# Changes to a minibinder against Protein ApaG

The target is Protein ApaG: MYRALTRDIEVTVEPYYLEEQSDPDDSRYVWGYRIVISNHSEIAVRLMTRYWHITDENGQVDEVSGPGVIGEQPLLNPGDTYEYSSGCPLDTPSGVMFGHYSMEAEDGETFNVAIPAFSLDSPGLVRTLN

The starting binder is: KKVKYKGKTFRIIKTPDAYLLRERNGNKEKAALILPKSRRSDEETKKWFRIFLRVFFKRRFGGIPEEVLKELEEQL

Co-folded model of the target and the binder:
């Protein structure tokens, strides 16, 4: 479980390796992850856009940006949470993801909320028994 | 277009930058699963989205009947 807090907006990420969907012999490593965004502040915010930075073991970088949640930019009132899932296939047994969400406060101010950097790790496959 | 399962309604939304599974429970809607297109082709992204659909339903509801999943996948 990874966590970041920005202006009382909490982002947690739970990554999980998908062994059944992975095939190390074919350089295929698959993770799912669950994100929870919680508004602990006293101000309503709207999730406008998202940005992701993804790095594999070879230093290959992939960047993804776009509207927050499709045509639906969720409004988070004080005390609200928003949860969704996604996935990440890589060609390497590990990698790192991080990013941010752009939020708009009820007064029109925009600001970035950090997505905590988190590791994508596969179980035991890169370790040798010595 | 809309598929019912376990008291909820699901549909697939395609945008220029992502595939989404939209879930409706009563009057509440959310994007339950989001898969960005990234640098992959549209066809490769669609292939992964089918995989993540199955993973989503397995984790959330313990599975999904193949015929119901097929109805959802036909929207891709």
């Amino acid at each position: 479980m990874y966590r970041a807090l920005t202006r009382d907006i909490e982002v947690t990420v739970e990554p999980y390796y998908l062994e059944e969907q992975s095939d190390p012999d074919d350089s295929r490593y698959v993770w799912g992850y669950r994100i929870v965004i919680s508004n602990h502040s006293e101000i309503a915010v709207r999730l406008m856009t998202r940005y992701w930075h993804i790095t594999d073991e070879n230093g290959q970088v992939d960047e993804v940006s776009g509207p927050g949640v499709i045509g639906e930019q969720p409004l988070l009132n004080p005390g609200d949470t928003y949860e969704y899932s996604s996935g990440c296939p890589l060609d390497t047994p590990s990698g790192v993801m991080f990013g941010h969400y752009s939020m708009e406060a009820e007064d029109g101010e925009t600001f970035n909320v950090a997505i905590p950097a988190f590791s994508l790790d596969s179980p035991g496959l890169v370790r040798t028994l010595n | 277009k809309k598929v019912k399962y376990k008291g909820k309604t699901f549909r697939i939304i395609k945008t220029p930058d992502a595939y989404l599974l939209r879930e409706r429970n009563g009057n509440k809607e959310k994007a339950a699963l989001i898969l960005p297109k990234s640098r992959r082709s549209d066809e490769e992204t669609k292939k992964w989205f089918r995989i993540f659909l199955r993973v989503f339903f397995k984790r959330r509801f313990g599975g999904i009947p193949e015929e119901v999943l097929k109805e959802l996948e036909e929207q891709l």

All structures and outcomes described here are computed predictions, plausible but unverified by measurement.

1. The variant with P to W at position 36 and F to T at position 52 is set against the starting design, and its predicted binding is far weaker. Originally, the binder's P36 rests on target V64, and its helix residue F52 on target L18, V30 and G87. The variant cannot be placed reliably. Losing an aromatic ring from that nonpolar patch may be responsible, though neither change is tested alone.

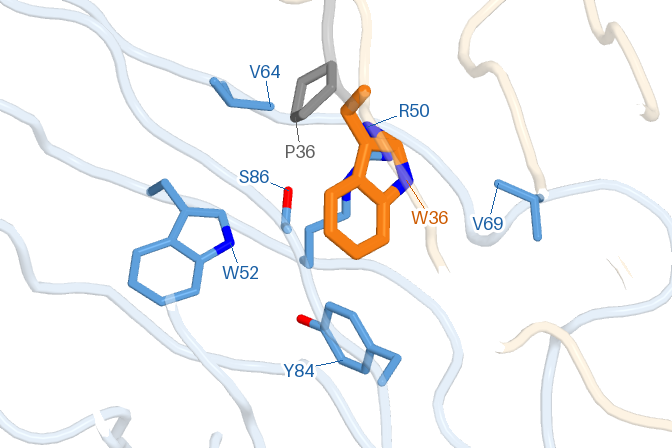
P to W at position 36 near target R50, W52 and V64, with the old side chain gray, the new one orange and target residues blue. Here and below, any dashes link polar atoms that lie close in one sampled model; the discussion ignores those that don't recur across predictions.

2. Together, A to M at position 31, P to E at position 36 and R to H at position 39 are predicted to leave binding about unchanged. Binder M31 reaches target V69, and E36 forms a salt bridge with target R50. However, H39 replaces a salt bridge to target D62 with a hydrogen bond, and binder R22 loses its bridge to target E72. Gains and losses may cancel, and the starting design stays.

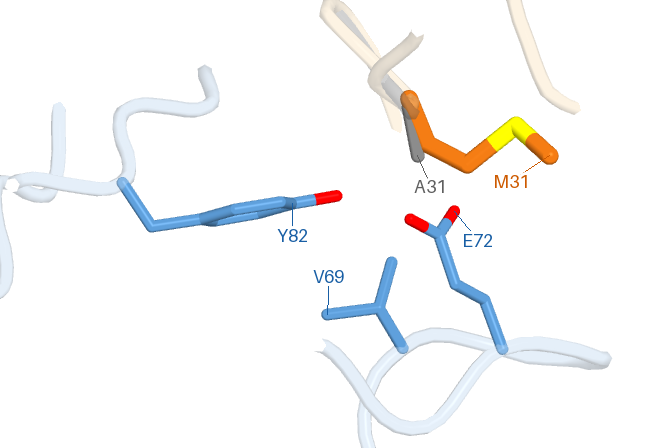
A to M at position 31, with target V69, E72 and Y82.

3. For I to K at position 13, K to R at position 30 and R to K at position 39, the predicted verdict is an improved binder. R30 keeps the contact with target Y82 and adds a hydrogen bond to the backbone of target E83, a plausible source of the gain. K13 only grazes target G71, while K39 touches target D62 without the former salt bridge. All three changes enter the running best.

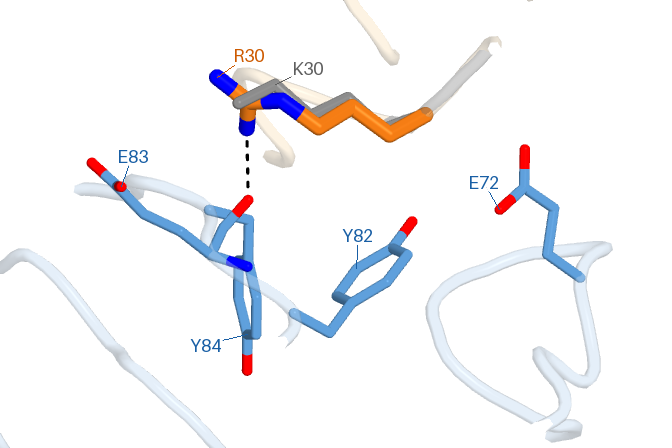
K to R at position 30, with target E72, Y82, E83 and Y84.

4. Set against the running best, the variant with A to M at position 31 and W to Q at position 48 has far weaker predicted binding. Its placement is uncertain. The binder's helix previously laid W48 against target R28, V30 and P89, and a smaller, polar glutamine probably cannot replace that broad ring.

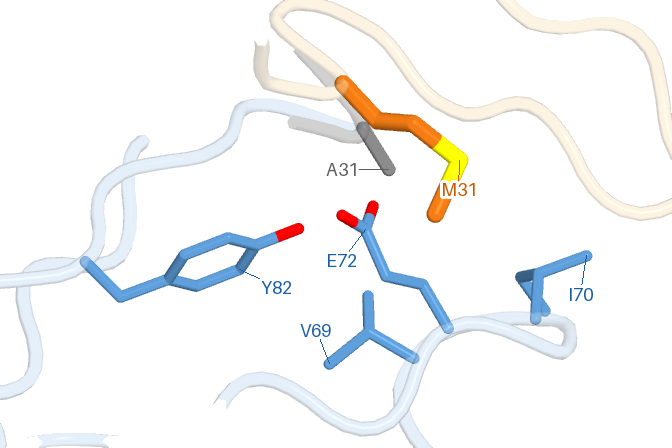
A to M at position 31, with target V69, I70, E72 and Y82.

5. Changing A to F at position 31 and W to E at position 48 is predicted to weaken binding greatly. No dependable arrangement emerges. Glutamate could in principle pair with target R28, but it lacks tryptophan's nonpolar face. Added bulk at position 31, whose backbone was bonded to target Y82, may also contribute.

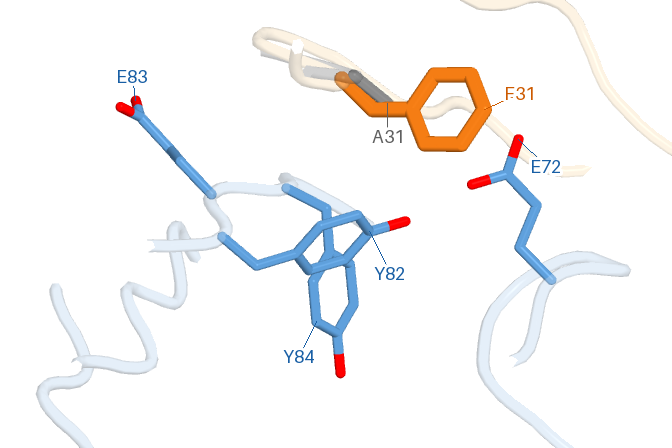
A to F at position 31 near target E72 and Y82, with the old binder laid onto the new pose.

6. For S to R at position 38 and K to L at position 39, the computed verdict is a severely impaired binder. In this loop, R38 replaces serine's hydrogen bond to target D62 with a salt bridge and reaches target I54, V64 and P89, while L39 has no lasting contact. Binder R30 and A31 both lose their hold on target Y82, suggesting that the new loop contacts displace the adjoining strand.

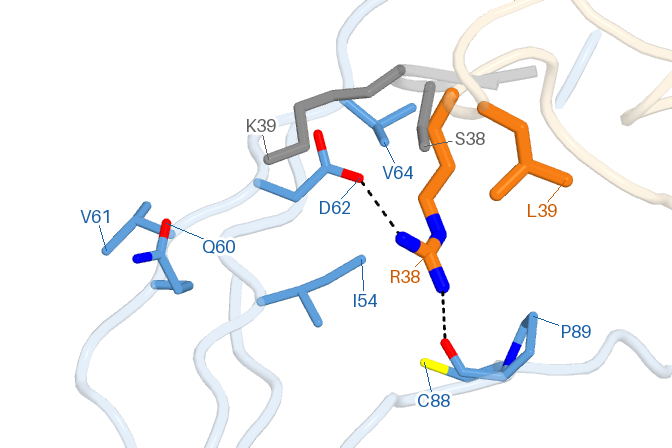
S to R at position 38 and K to L at position 39, with target I54, D62, V64 and P89.

7. The variant with W to M at position 48 and R to I at position 59 falls far below the running best in predicted binding. Previously, R59 paired with target E14 and lay against target Y16; the new contacts cannot be established. A likely explanation is that even nonpolar methionine cannot cover the target surface beneath binder W48.

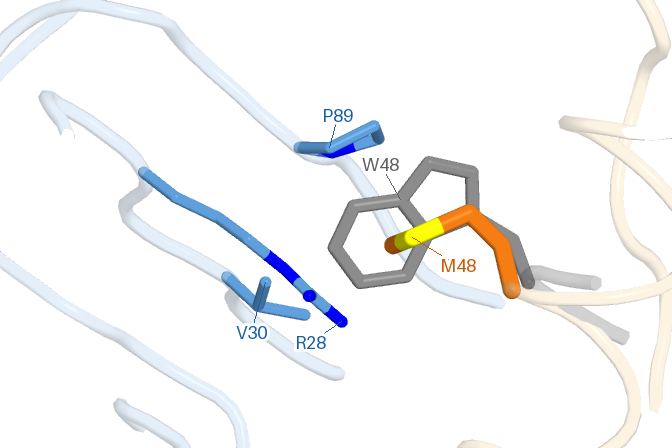
W to M at position 48, with target R28, V30 and P89.

8. Changing R to K at position 30 and I to V at position 34 is predicted to weaken binding. K30 loses the hydrogen bond to target E83. The shorter V34 keeps its backbone bonds to target S85 and S86 but no longer reaches target V69. Either loss along this binder strand could matter.

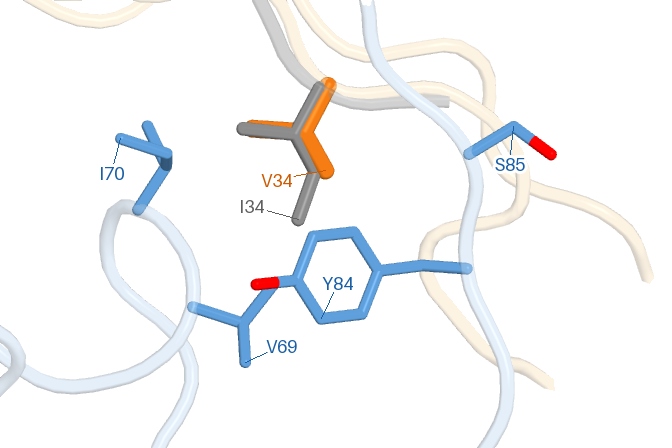
I to V at position 34, with target V69, I70, Y84 and S85.

9. For P to D at position 36 and S to G at position 38, the verdict is stronger predicted binding. D36 preserves the contact with target V64 and adds a salt bridge to target R50. This charge pairing may outweigh the contacts that binder positions 38 and 39 lose with target D62, although a more flexible backbone could also help. Both changes are carried forward.

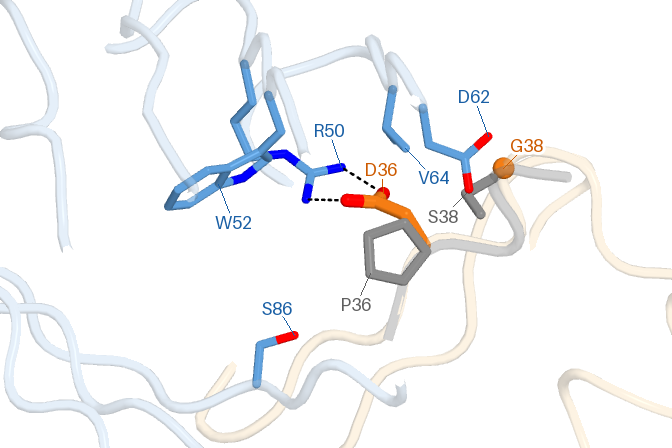
P to D at position 36 and S to G at position 38, with target R50, D62 and V64.

10. The variant with L to G at position 20 and I to V at position 51 surpasses the running best in modelled binding. G20 largely gives up leucine's contact with target I70, which binder A31 now meets, while V51 still touches target Q21. Binder F52 gains target P89, and binder K39 regains target D62. Smaller side chains may let the partners settle together more closely. Both changes are kept.

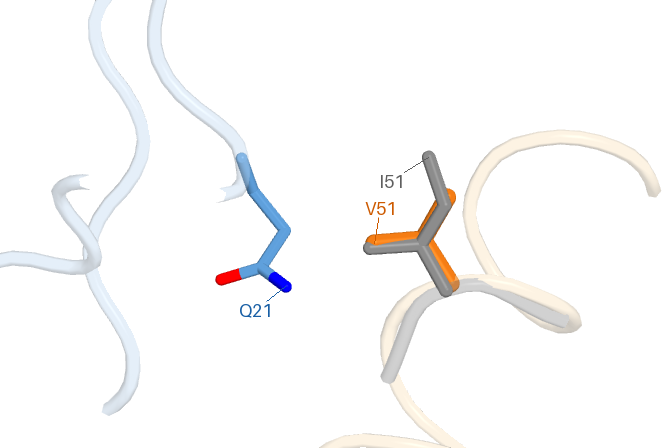
I to V at position 51, with target Q21.

11. Changing T to S at position 9 and I to V at position 34 is expected to leave binding much the same. Position 9 makes no persistent target contact in either form. V34 again loses target V69, perhaps offset by new contacts such as binder R40 against target P89. Neither change is kept.

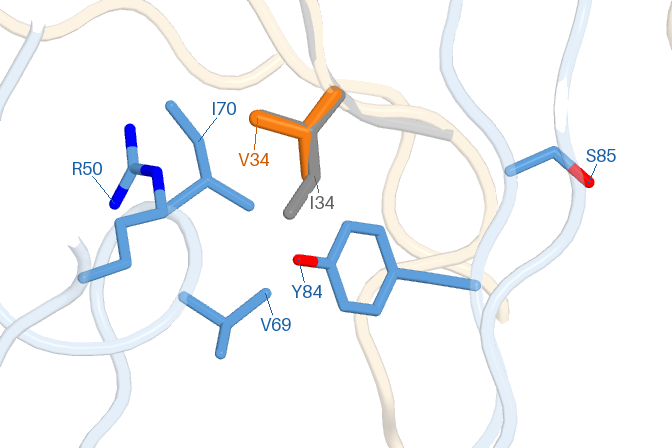
I to V at position 34, with target V69, I70 and Y84.

12. For K to Y at position 13, A to D at position 32 and K to N at position 39, the predicted verdict is an impaired binder. Y13 still meets target I70, and D32 retains the backbone pairing with target S85. N39 hydrogen-bonds to target D62 instead of target V61. Binder R30 trades its hydrogen bond to target E83 for a salt bridge and leaves target Y82. These exchanges reveal no clear cause.

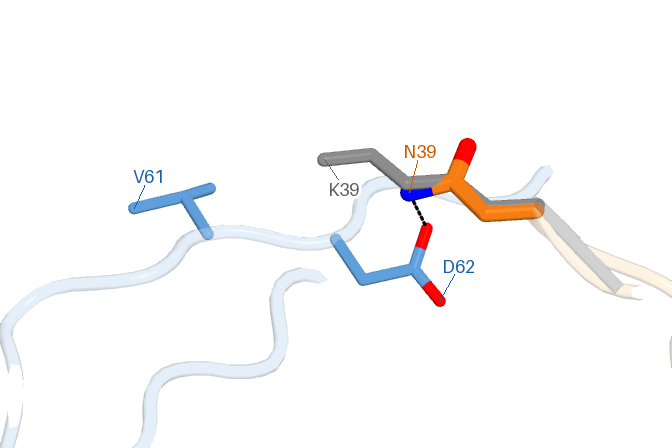
K to N at position 39, with target V61 and D62.

13. Compared with the running best, the variant with D to Y at position 36 and F to Y at position 52 has similar predicted binding. Y36 exchanges the salt bridge to target R50 for packing and a hydrogen bond. Y52 stays on target L18, V30 and G87 and bonds to the backbone of target W31 and C88. The site appears to accommodate a hydroxyl, but neither change is adopted.

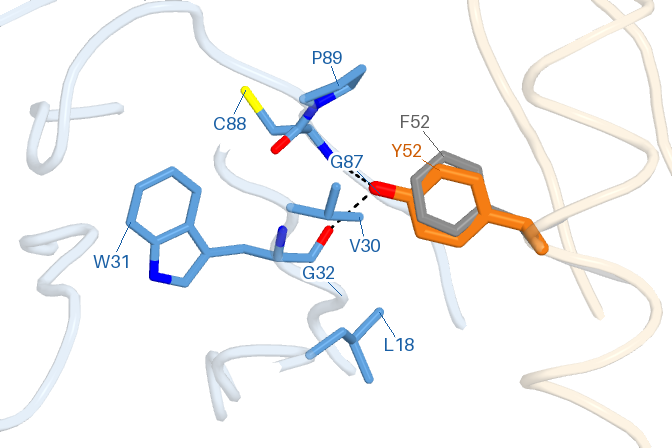
F to Y at position 52, with target L18, V30, W31 and C88.

14. Together, K to V at position 13, A to T at position 32 and R to M at position 59 are predicted to make little difference to binding. The new residues preserve the respective contacts with target I70, S85 and Y16. These rely on nonpolar packing or backbone atoms, which may explain the tolerance. The running best stands.

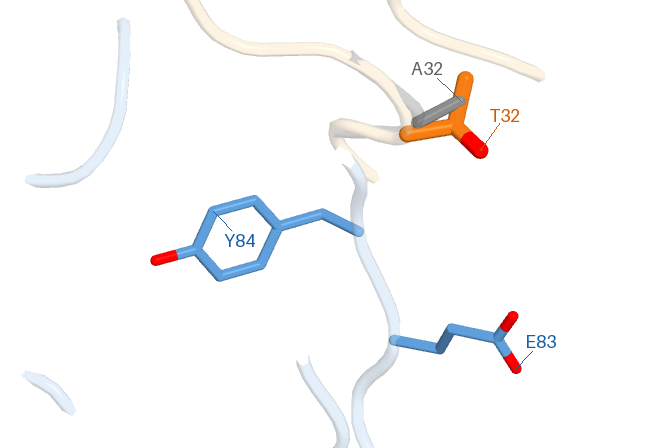
A to T at position 32, with target E83 and Y84.

15. For R to K at position 30, I to V at position 34 and D to W at position 36, the computed verdict is a roughly equivalent binder. The hydrogen bond to target E83, the contact of position 34 with target V69 and the salt bridge to target R50 disappear. W36 instead spreads over target R50, V64 and G66, and binder K13 pairs with target E72, possibly compensating. Nothing is carried forward.

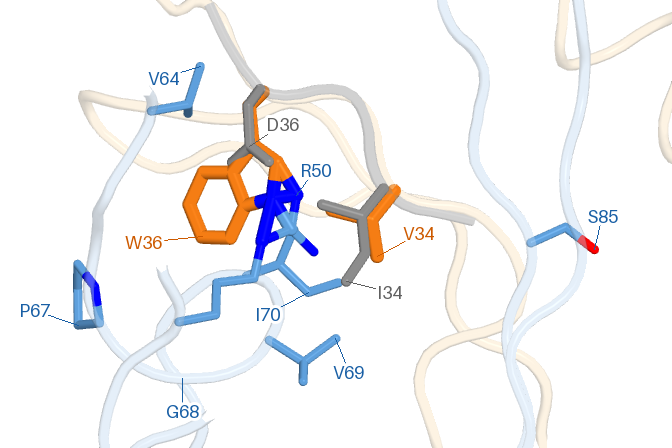
I to V at position 34 and D to W at position 36, with target R50, V64 and V69.

16. The variant with G to Y at position 20, I to Q at position 34 and W to V at position 48 is far inferior to the running best in predicted binding. Y20 and Q34 add hydrogen bonds to the backbone of the target's V69–G71 loop, but V48 loses tryptophan's contacts. That loss probably matters most, though placing polar glutamine among nonpolar neighbours may also be costly.

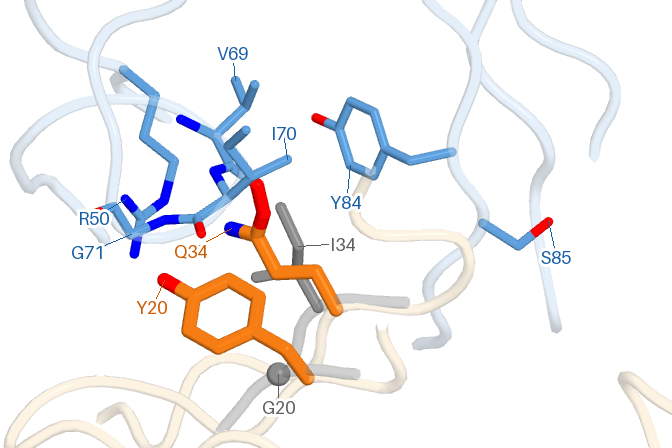
I to Q at position 34 and G to Y at position 20, with target V69, I70, G71 and Y84.

17. Changing T to N at position 15, R to F at position 30 and F to M at position 52 is predicted to weaken binding sharply. N15 only brushes target I70, where threonine packed, and F30 cannot donate arginine's hydrogen bond to target E83. M52 keeps target L18 and G87 but loses target V30 and P89, suggesting that a ring fills this site better.

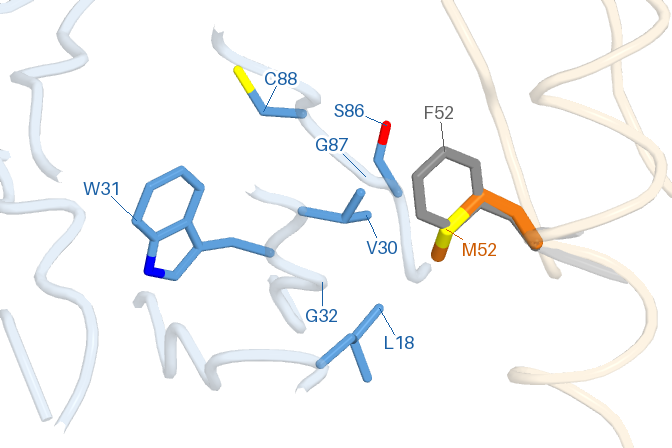
F to M at position 52, with target L18, V30 and G87.

18. For R to A at position 22 and R to I at position 59, the verdict is essentially unchanged predicted binding. A22 loses contact with target I70 and E72, while I59 still rests on target Y16. New salt bridges, from binder K13 to target E72 and binder D17 to target R50, may make up the difference. The running best is retained.

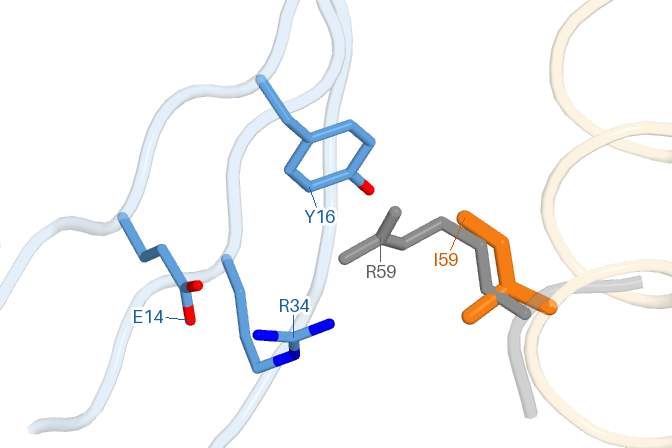
R to I at position 59, with target E14, Y16 and R34.

The best design overall comes from trial 10 and includes the changes from trials 3 and 9. It has a confidently modelled interface and is predicted to bind far better than the starting design.

Its sequence is: KKVKYKGKTFRIKKTPDAYGLRERNGNKERAALILDKGKRSDEETKKWFRVFLRVFFKRRFGGIPEEVLKELEEQL

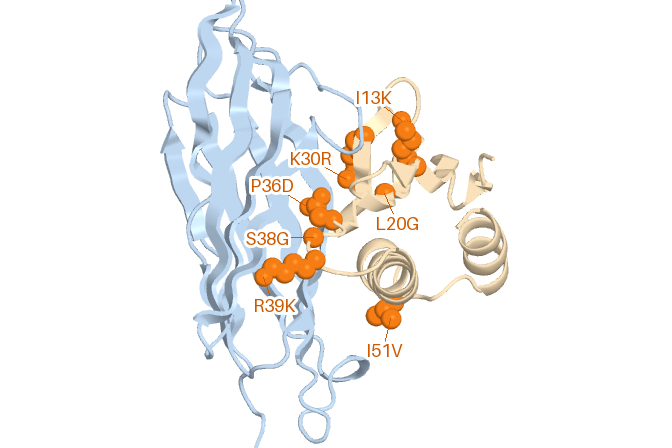
The final complex, with the target pale blue, the binder pale orange and side chains that differ from the start as orange spheres.

Against this target, the predictions favor a binder helix with two aromatic anchors: tryptophan at position 48 against target R28, V30 and P89, and phenylalanine or tyrosine at position 52 against target L18, V30 and G87. They also favor a strand whose positions 32 and 34 pair with the backbone of target S85. Along it, the best design uses R30 to reach the backbone of target E83, I34 to cover target V69, I70 and Y84, and D36 to complement target R50. Aromatic residues also appear acceptable at position 36, as do smaller residues at positions 20, 38 and 51 and nonpolar ones at position 59.

The predictions chiefly disfavor giving up either aromatic anchor: every such variant fares far worse, although each carries other changes too. They also argue against combining arginine at position 38 with leucine at position 39, where added loop contacts come with a loss of contacts along the binder's pairing strand.